A cysteine set in a loop, with two more cysteines elsewhere in the site, was the distinguishing feature of the surface studied here. The target was a NifU N-terminal domain-containing protein of the NIF system for FeS cluster assembly, from a Gemmatimonadota bacterium, and the binder was a helical minibinder of 94 residues. All structures and all shifts in binding came from a computational model that judged predicted interfaces, and none was measured.

The target sequence, possibly one domain of the protein, was: MTSILSLHQQLILDHYRNPRNKTPLAHYDLQGTATNPLCGDEVTLQLNLEGETISKIGFEGKGCSISQAAASMLSTHLSGKTLKEAVLFVTRFRTMMDPSTEELDATLMGNLVAFQGVQKFPLKIRCVLVFYEAFQDAIKDRDQQWK

The starting binder was: SDDLEEQLEEVIKLYDELVKLVIKSIKSGKPKIKEVRELSAKFQDALVELLEKIDEDDDDDDNKPDIKEKALKLFYNYLMISEAYEKFVEKLQQ

In silico complex, binder last:
Amino acid sequence: MTSILSLHQQLILDHYRNPRNKTPLAHYDLQGTATNPLCGDEVTLQLNLEGETISKIGFEGKGCSISQAAASMLSTHLSGKTLKEAVLFVTRFRTMMDPSTEELDATLMGNLVAFQGVQKFPLKIRCVLVFYEAFQDAIKDRDQQWK
Amino acid sequence: SDDLEEQLEEVIKLYDELVKLVIKSIKSGKPKIKEVRELSAKFQDALVELLEKIDEDDDDDDNKPDIKEKALKLFYNYLMISEAYEKFVEKLQQ
Repeated sequence: MTSILSLHQQLILDHYRNPRNKTPLAHYDLQGTATNPLCGDEVTLQLNLEGETISKIGFEGKGCSISQAAASMLSTHLSGKTLKEAVLFVTRFRTMMDPSTEELDATLMGNLVAFQGVQKFPLKIRCVLVFYEAFQDAIKDRDQQWK
Repeated sequence: SDDLEEQLEEVIKLYDELVKLVIKSIKSGKPKIKEVRELSAKFQDALVELLEKIDEDDDDDDNKPDIKEKALKLFYNYLMISEAYEKFVEKLQQ
């Protein structure tokens, strides 16, 4: 019988084997990079903007299936958002990954709820959040404008 | 099919080799970071190749659901052993 854990694993492995947006952009407006030296994860992402809207997103990287699947899945959620909307979205995702978070409206995260089971593995949470850190790096100068 | 069973056996072998390597690393106190990363990548790549083959195969093999479930259990077990290994490495860096 297929469990909810099995369905979540299939989503993660699908994004690992068939990554979305894992193609660097030849031309980009913003770029950010992050690593997790403990497990060797690396993510570099690039954004094209039309005004304040993310018109195109690409990334490259290496690492475990968890970090690469998270990068793939998050990138699909950010395309088409304004930078402000994207910041709010990735911050909610980080909050969902916090083990102390008891209740979160899963409908706000879509398929990213597949990573909730990773909360059992605190060091794997670092892998999940490498893309989040790369995104924050990409927007660091502009993020100050919204505070 | 017999091809899917052979691919599953390869994934299991890689998982077993990874477990043995991690245990050896912890017992010796030597992190073996490059070796563990390489074998982990081999395991994960073999796992996704098996899952891709399962999805692509037009064969109505009765064993496909069992093979897929076993593969996914191995991924969960991999996450457990990987976490234990990383805790060991983190302590060595203190």

The binder's second helix ran past the target's Pro37, Ser65, Tyr16, Leu13 and Arg17. Its third helix reached from the target's Gln9 and Gln10, across Phe121, to Leu123, Lys124 and Leu38. Each design was made from the best one so far, the incumbent, and compared with it. All changes were in the binder.

The first design, L72I+V89M, altered both ends of the third helix's contact surface. Leu72 had rested against the target's Ser6 and Gln10, with a backbone hydrogen bond to Gln9, and Val89 against the target's Leu38. Against the incumbent, the pair was predicted to leave a poorer binder. Ile72 touched Ser6 and Gln9 but lost Gln10 and the hydrogen bond, while Met89 only grazed Leu38. Either loss could have been responsible, and neither change was kept.

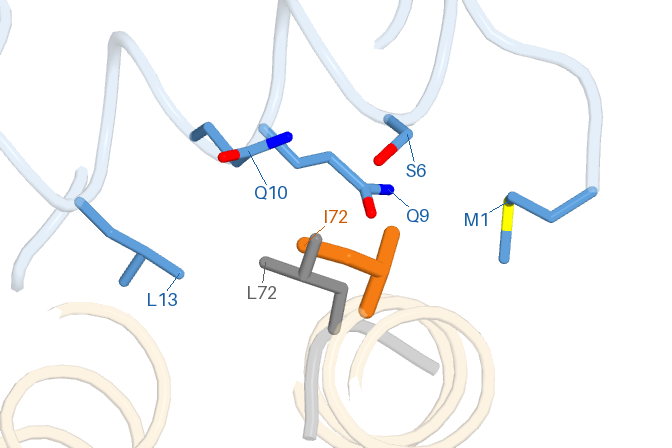
L72I near the target's Ser6, Gln9 and Gln10, with the old side chain in gray, the new one in orange and target residues in blue. Dashes in these pictures mark polar contacts in a single prediction; the discussion ignores those that don't recur across predictions.

L79V shortened a third-helix leucine that lay against the target's Ile66 and Phe121. The verdict was likely much worse binding. The model could no longer place the binder with confidence, so no new contacts could be read. Valine has less reach than leucine and is less at home in a helix, and it probably left this hydrophobic patch underfilled.

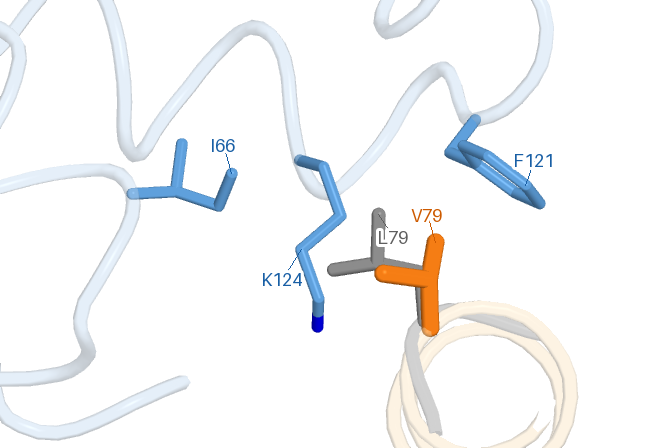
L79V laid onto the earlier design's pose, with the target's Ile66, Phe121 and Lys124.

L51Y+S82E changed one residue on each helix. Leu51 had touched the target's Leu13 and made a backbone hydrogen bond to Arg17, while Ser82 had hydrogen-bonded to the target's Lys124. The predicted interaction suffered severely, and no reliable binding arrangement emerged. Both replacements were larger and may have crowded the interface, but their effects could not be separated.

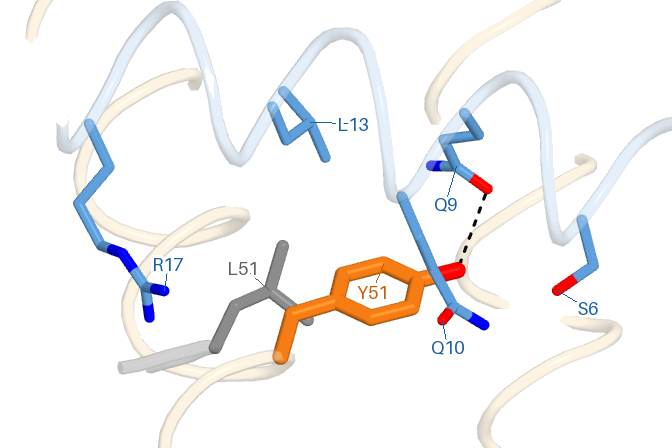
L51Y with the target's Gln10, Leu13 and Arg17.

E83N replaced a third-helix glutamate that lay against the target's Phe121 and Leu123 and hydrogen-bonded to the backbone of Leu123 and Lys124. Modelled in complex with the target, the variant was seemingly a stronger binder. Asn83 kept both packing contacts and the bond to Leu123, giving up the one to Lys124, while the binder's Ser82 settled against Lys124 and its Glu86 against Leu123. A shorter, neutral side chain plausibly let the helix sit closer and spared a charge beside hydrophobic groups. This design became the incumbent.

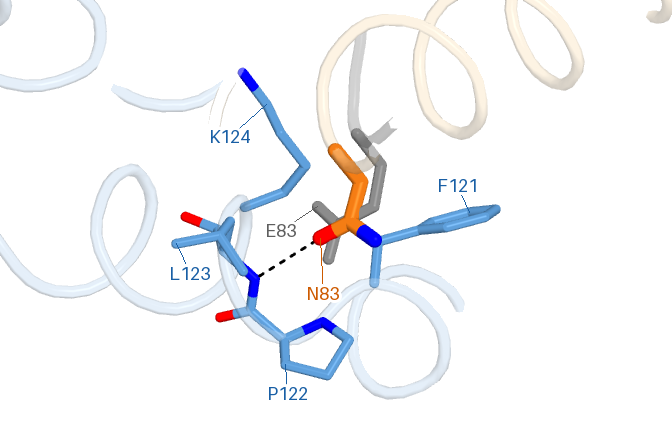
E83N with the target's Phe121, Pro122, Leu123 and Lys124.

S82A+E86Q altered two neighbours of that asparagine. Ser82 had touched and hydrogen-bonded to the target's Lys124, and Glu86 had formed a salt bridge with the same lysine while lying against the target's Leu38 and Leu123. The model pointed to a probable large impairment and found no dependable placement. Removing the hydroxyl and the negative charge together may have left the lysine without a good partner, although neither change was tested alone.

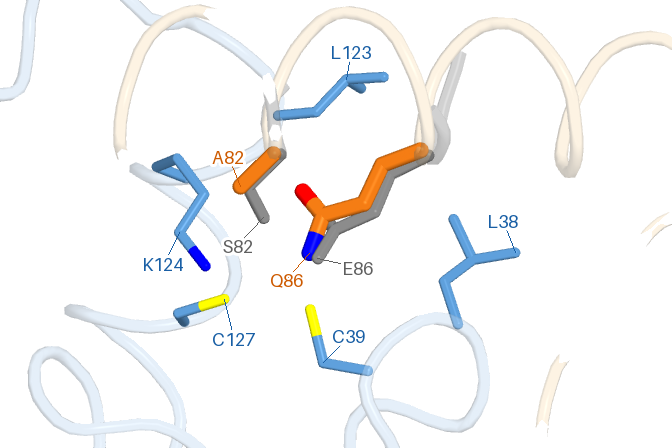
S82A+E86Q with the target's Leu38, Cys39, Leu123 and Lys124.

L79N+E86R replaced the leucine facing the target's Ile66 and Phe121, and the glutamate paired with its Lys124. With these changes, the binder was expected to hold the target far less avidly. Its position was again uncertain. A polar amide in a hydrophobic patch and a positive charge beside a lysine were both plausible causes.

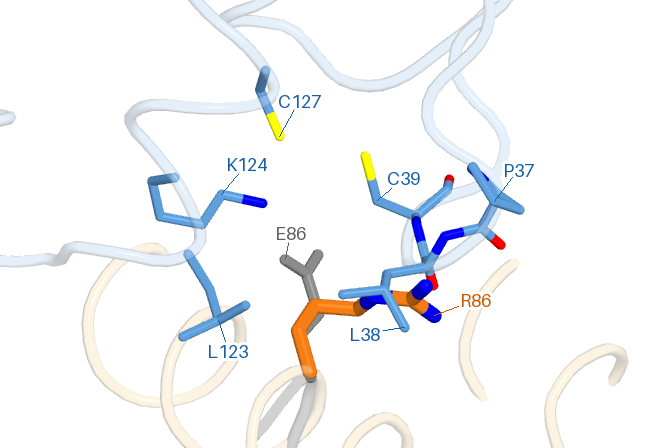
E86R laid onto the earlier design's pose, with the target's Leu38, Cys39, Leu123 and Lys124.

R37H+Q44E lay on the second helix. Arg37 had hydrogen-bonded to the backbone of the target's Pro37, and Gln44 to both the backbone and side chain of the target's Ser65. Relative to the incumbent, the pair was predicted to yield a better binder. His37 bonded to the backbone of Leu38 instead and leaned on the target's Cys39. Glu44 retained the Ser65 bonds and nestled against the target's Tyr16, Cys64 and Ser65, while the binder's Asn83 gained contact with Lys124. A closer fit around the cysteine loops was the likely reason, with neither change separately creditable. Both were carried forward.

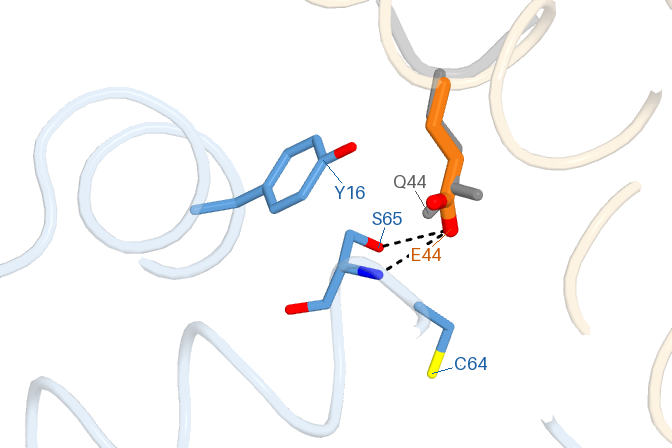
Q44E with the target's Tyr16, Cys64 and Ser65.

E52K+E90R reversed two charges at the margins, where Glu52 had formed a salt bridge with the target's Arg17 and Glu90 another with its Arg126. In short, there was likely no change in binding. Lys52 still touched Arg17 despite their like charges, Arg90 merely brushed the target's Leu38 and Leu123, and the binder's Asn83 lost contact with Lys124. The salt bridges apparently contributed little, as is common for pairs exposed to water. The incumbent stood.

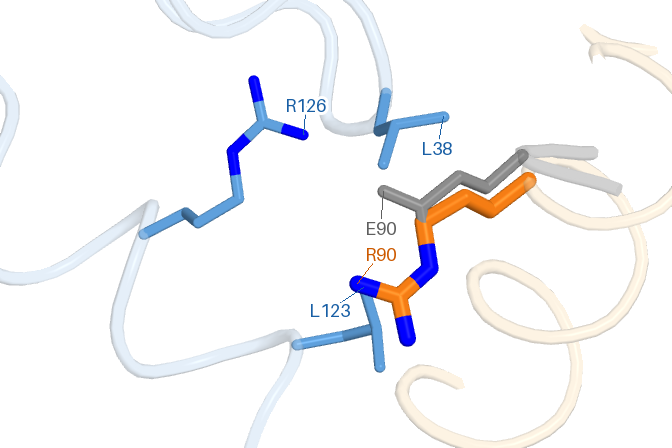
E90R with the target's Leu38, Leu123 and Arg126.

E49Y changed a second-helix glutamate that had no persistent contact with the target. The computed interaction was essentially unaffected. The tyrosine found no lasting partner either, presumably because it pointed away from the interface, and it was not retained.

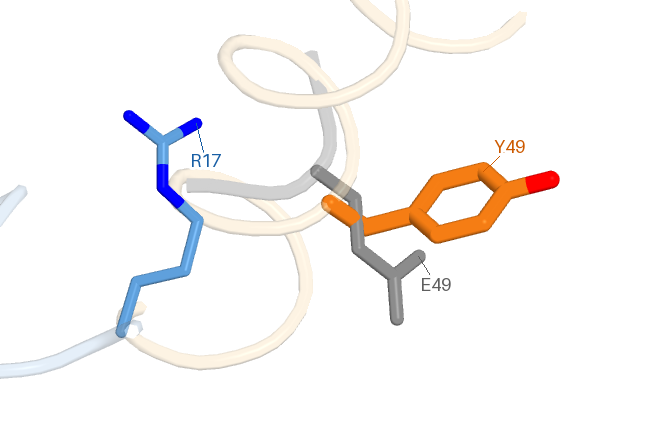
E49Y with the target's Arg17.

E44A removed the carboxylate that bonded to the target's Ser65 and lay against Tyr16 and Cys64. In the modelled complex, this variant appeared to be a weaker binder. Ala44 kept only the Tyr16 contact. The binder's His37 also lost its bond to Leu38 and its Asn83 the contact with Lys124, though Glu90 now touched Leu38. The result suggested that hydrogen bonding to Ser65, which both glutamine and glutamate had supplied, helped to seat the second helix.

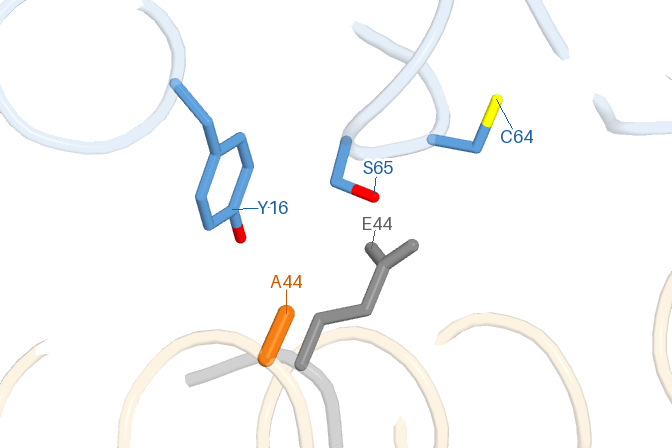
E44A with the target's Tyr16, Cys64 and Ser65.

F75Y added a hydroxyl to a third-helix ring that rested on the target's Gln9 and Leu13. The prediction was a probable improvement. Tyr75 preserved both contacts and reached the target's Ser65 with a new hydrogen bond. It thus seemed to gain a polar interaction at no cost in packing, so that both helices now engaged the same serine. The design became the incumbent.

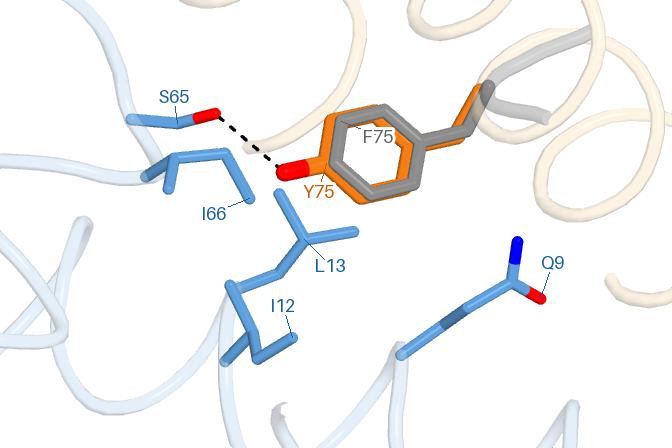
F75Y with the target's Gln9, Leu13, Ser65 and Ile66.

Y76Q replaced the adjacent tyrosine, which touched the target's Leu5 and Phe121. With this change, the model suggested, the binder might well bind just as before. Gln76 gave up Leu5, stayed against Phe121 and hydrogen-bonded to the target's Gln9. The exchange of packing for a polar bond appeared to be an even one, and the tyrosine remained.

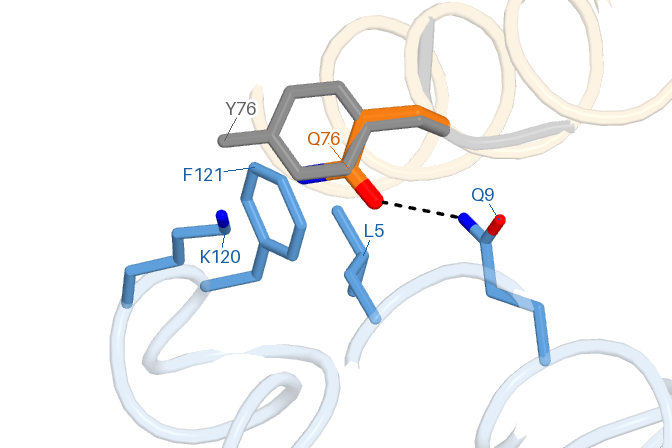
Y76Q with the target's Leu5, Gln9 and Phe121.

A41R+E86M involved both helices. Ala41 had made no lasting contact, whereas Glu86 had lain against the target's Leu38, Cys39 and Leu123 and formed its salt bridge with Lys124. Compared with the incumbent, the pair was predicted to produce a better binder. Arg41 reached the backbone of Cys39 with a hydrogen bond and lay along the target's Gly63 and Cys64. Met86 gave up the salt bridge but fitted among Leu38, Cys39, Leu123, Lys124 and the target's Cys127. Elsewhere the binder's Glu90 gained contact with Leu38, and its Asn83 lost Lys124.

The salt bridge was therefore dispensable in this setting. A flexible nonpolar chain may have suited these largely hydrophobic surroundings better than the glutamine or arginine tried earlier, but every change at position 86 came with a partner, so its own share was unknown. Both changes were carried forward.

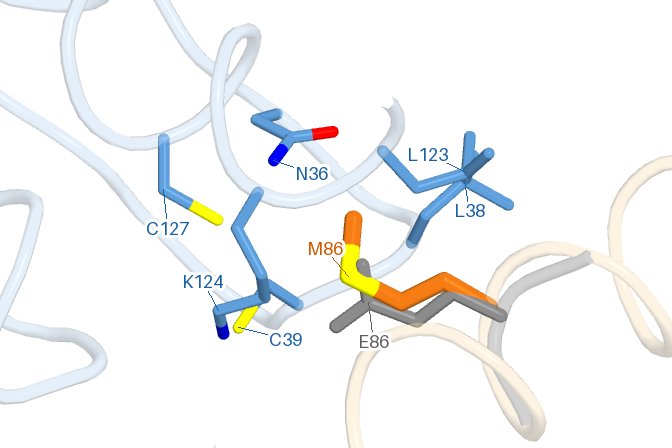
E86M with the target's Leu38, Cys39, Leu123, Lys124 and Cys127.

R41S+E52M shortened the arginine that engaged the target's Cys39, Gly63 and Cys64, and replaced the glutamate lying against its Arg17. The outcome was likely much worse binding. Ser41 made no steady contact, Met52 still touched Arg17, and the binder's Lys87 came away from the target's Leu123. Since position 52 kept its contact and had earlier tolerated lysine, loss of the arginine was the more probable cause.

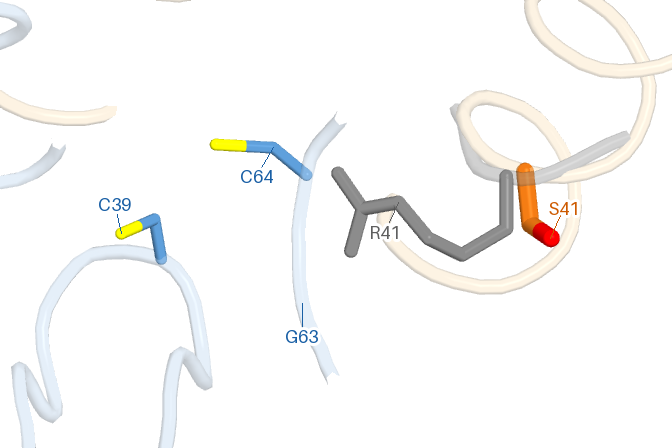
R41S with the target's Cys39, Gly63 and Cys64.

E52A trimmed that same glutamate beside the target's Arg17, this time on its own. The predicted interaction was about the same. Ala52 still touched Arg17, and the binder's Glu49 took up a salt bridge with it. Position 52 seemed to ask little of its side chain, perhaps because a neighbour could compensate. The change was not kept.

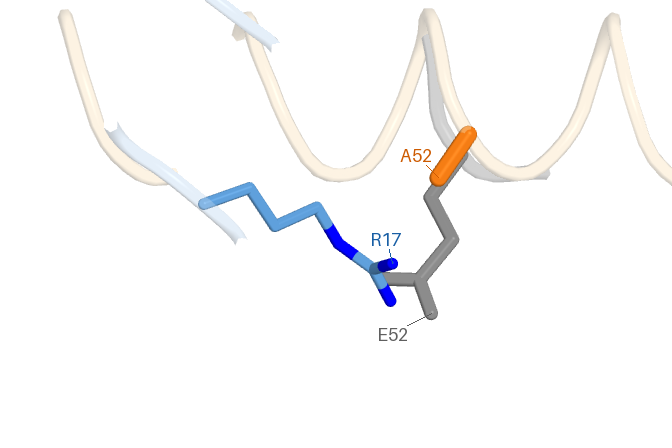
E52A with the target's Arg17.

L47F enlarged a second-helix leucine in contact with the target's Leu13. As modelled, the variant was seemingly a weaker binder. Phe47 touched the same leucine and gained nothing, while the binder's Met86, some distance away, lost contact with Lys124. The ring may have nudged the helices out of position, though the contacts did not clearly explain the result.

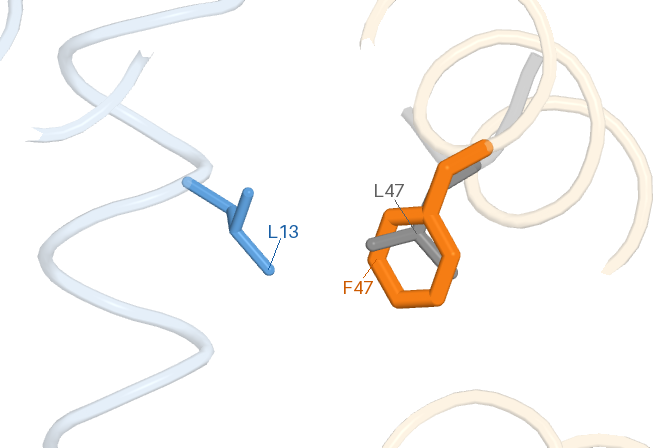
L47F with the target's Leu13.

Y75I removed the ring that lay on the target's Gln9 and Leu13 and bonded to its Ser65. The model indicated a probable large impairment. Ile75 retained only Gln9, and the losses spread: the binder's Glu44 left the target's Tyr16, its Leu47 left Leu13, and its Lys68 no longer bonded to Gln10. Because phenylalanine had supported the interface without a hydroxyl, the ring itself probably held both helices in place against the target.

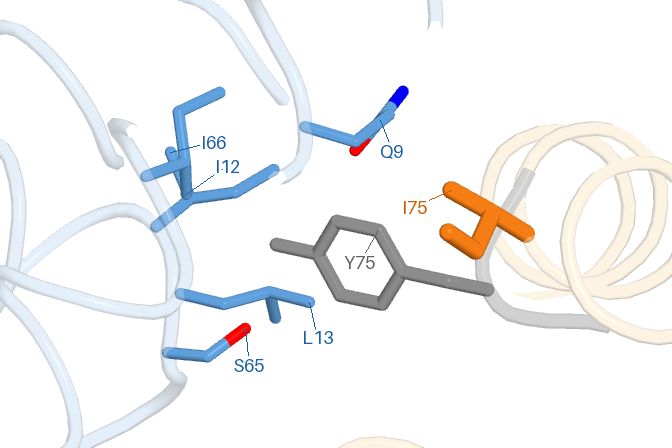
Y75I with the target's Gln9, Leu13, Ser65 and Ile66.

The best design overall was the incumbent established by A41R+E86M, which carried R37H+A41R+Q44E+F75Y+E83N+E86M. It was predicted to bind far better than the starting design, through a confidently modelled interface.

Its sequence was: SDDLEEQLEEVIKLYDELVKLVIKSIKSGKPKIKEVHELSRKFEDALVELLEKIDEDDDDDDNKPDIKEKALKLYYNYLMISNAYMKFVEKLQQ

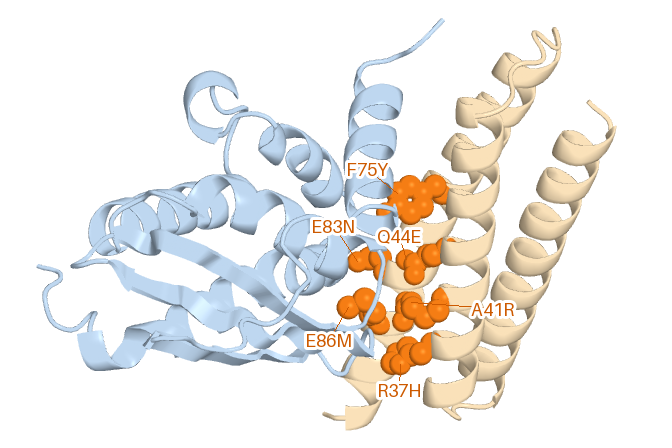
The final complex, with the target in pale blue, the binder in pale orange and the side chains that differ from the start as orange spheres.

Taken together, the predictions favored a closely fitted hydrophobic centre: an aromatic ring at binder position 75 over the target's Gln9 and Leu13, preferably tyrosine to reach Ser65, with leucine at 47 against Leu13 and at 79 against Ile66 and Phe121. Around the target's cysteine loops they favored a hydrogen-bonding side chain at 44 for Ser65 and a long arginine at 41 reaching the Cys39 backbone, with histidine at 37 and methionine at 86 supported only as members of pairs. Beside the target's Phe121 and Leu123, a short neutral amide at 83 was preferred to glutamate.

Binder positions 49, 52, 76 and 90 tolerated the substitutions tried, and the peripheral salt bridges appeared to matter little. The predictions argued against shorter, β-branched residues at 75 and 79, extra bulk at 47, and side chains at 41 and 44 too small to reach the target's loops. Less certainly, since they were altered only in pairs, they also favored leaving the binder's Leu51, Leu72, Ser82 and Val89 as they were.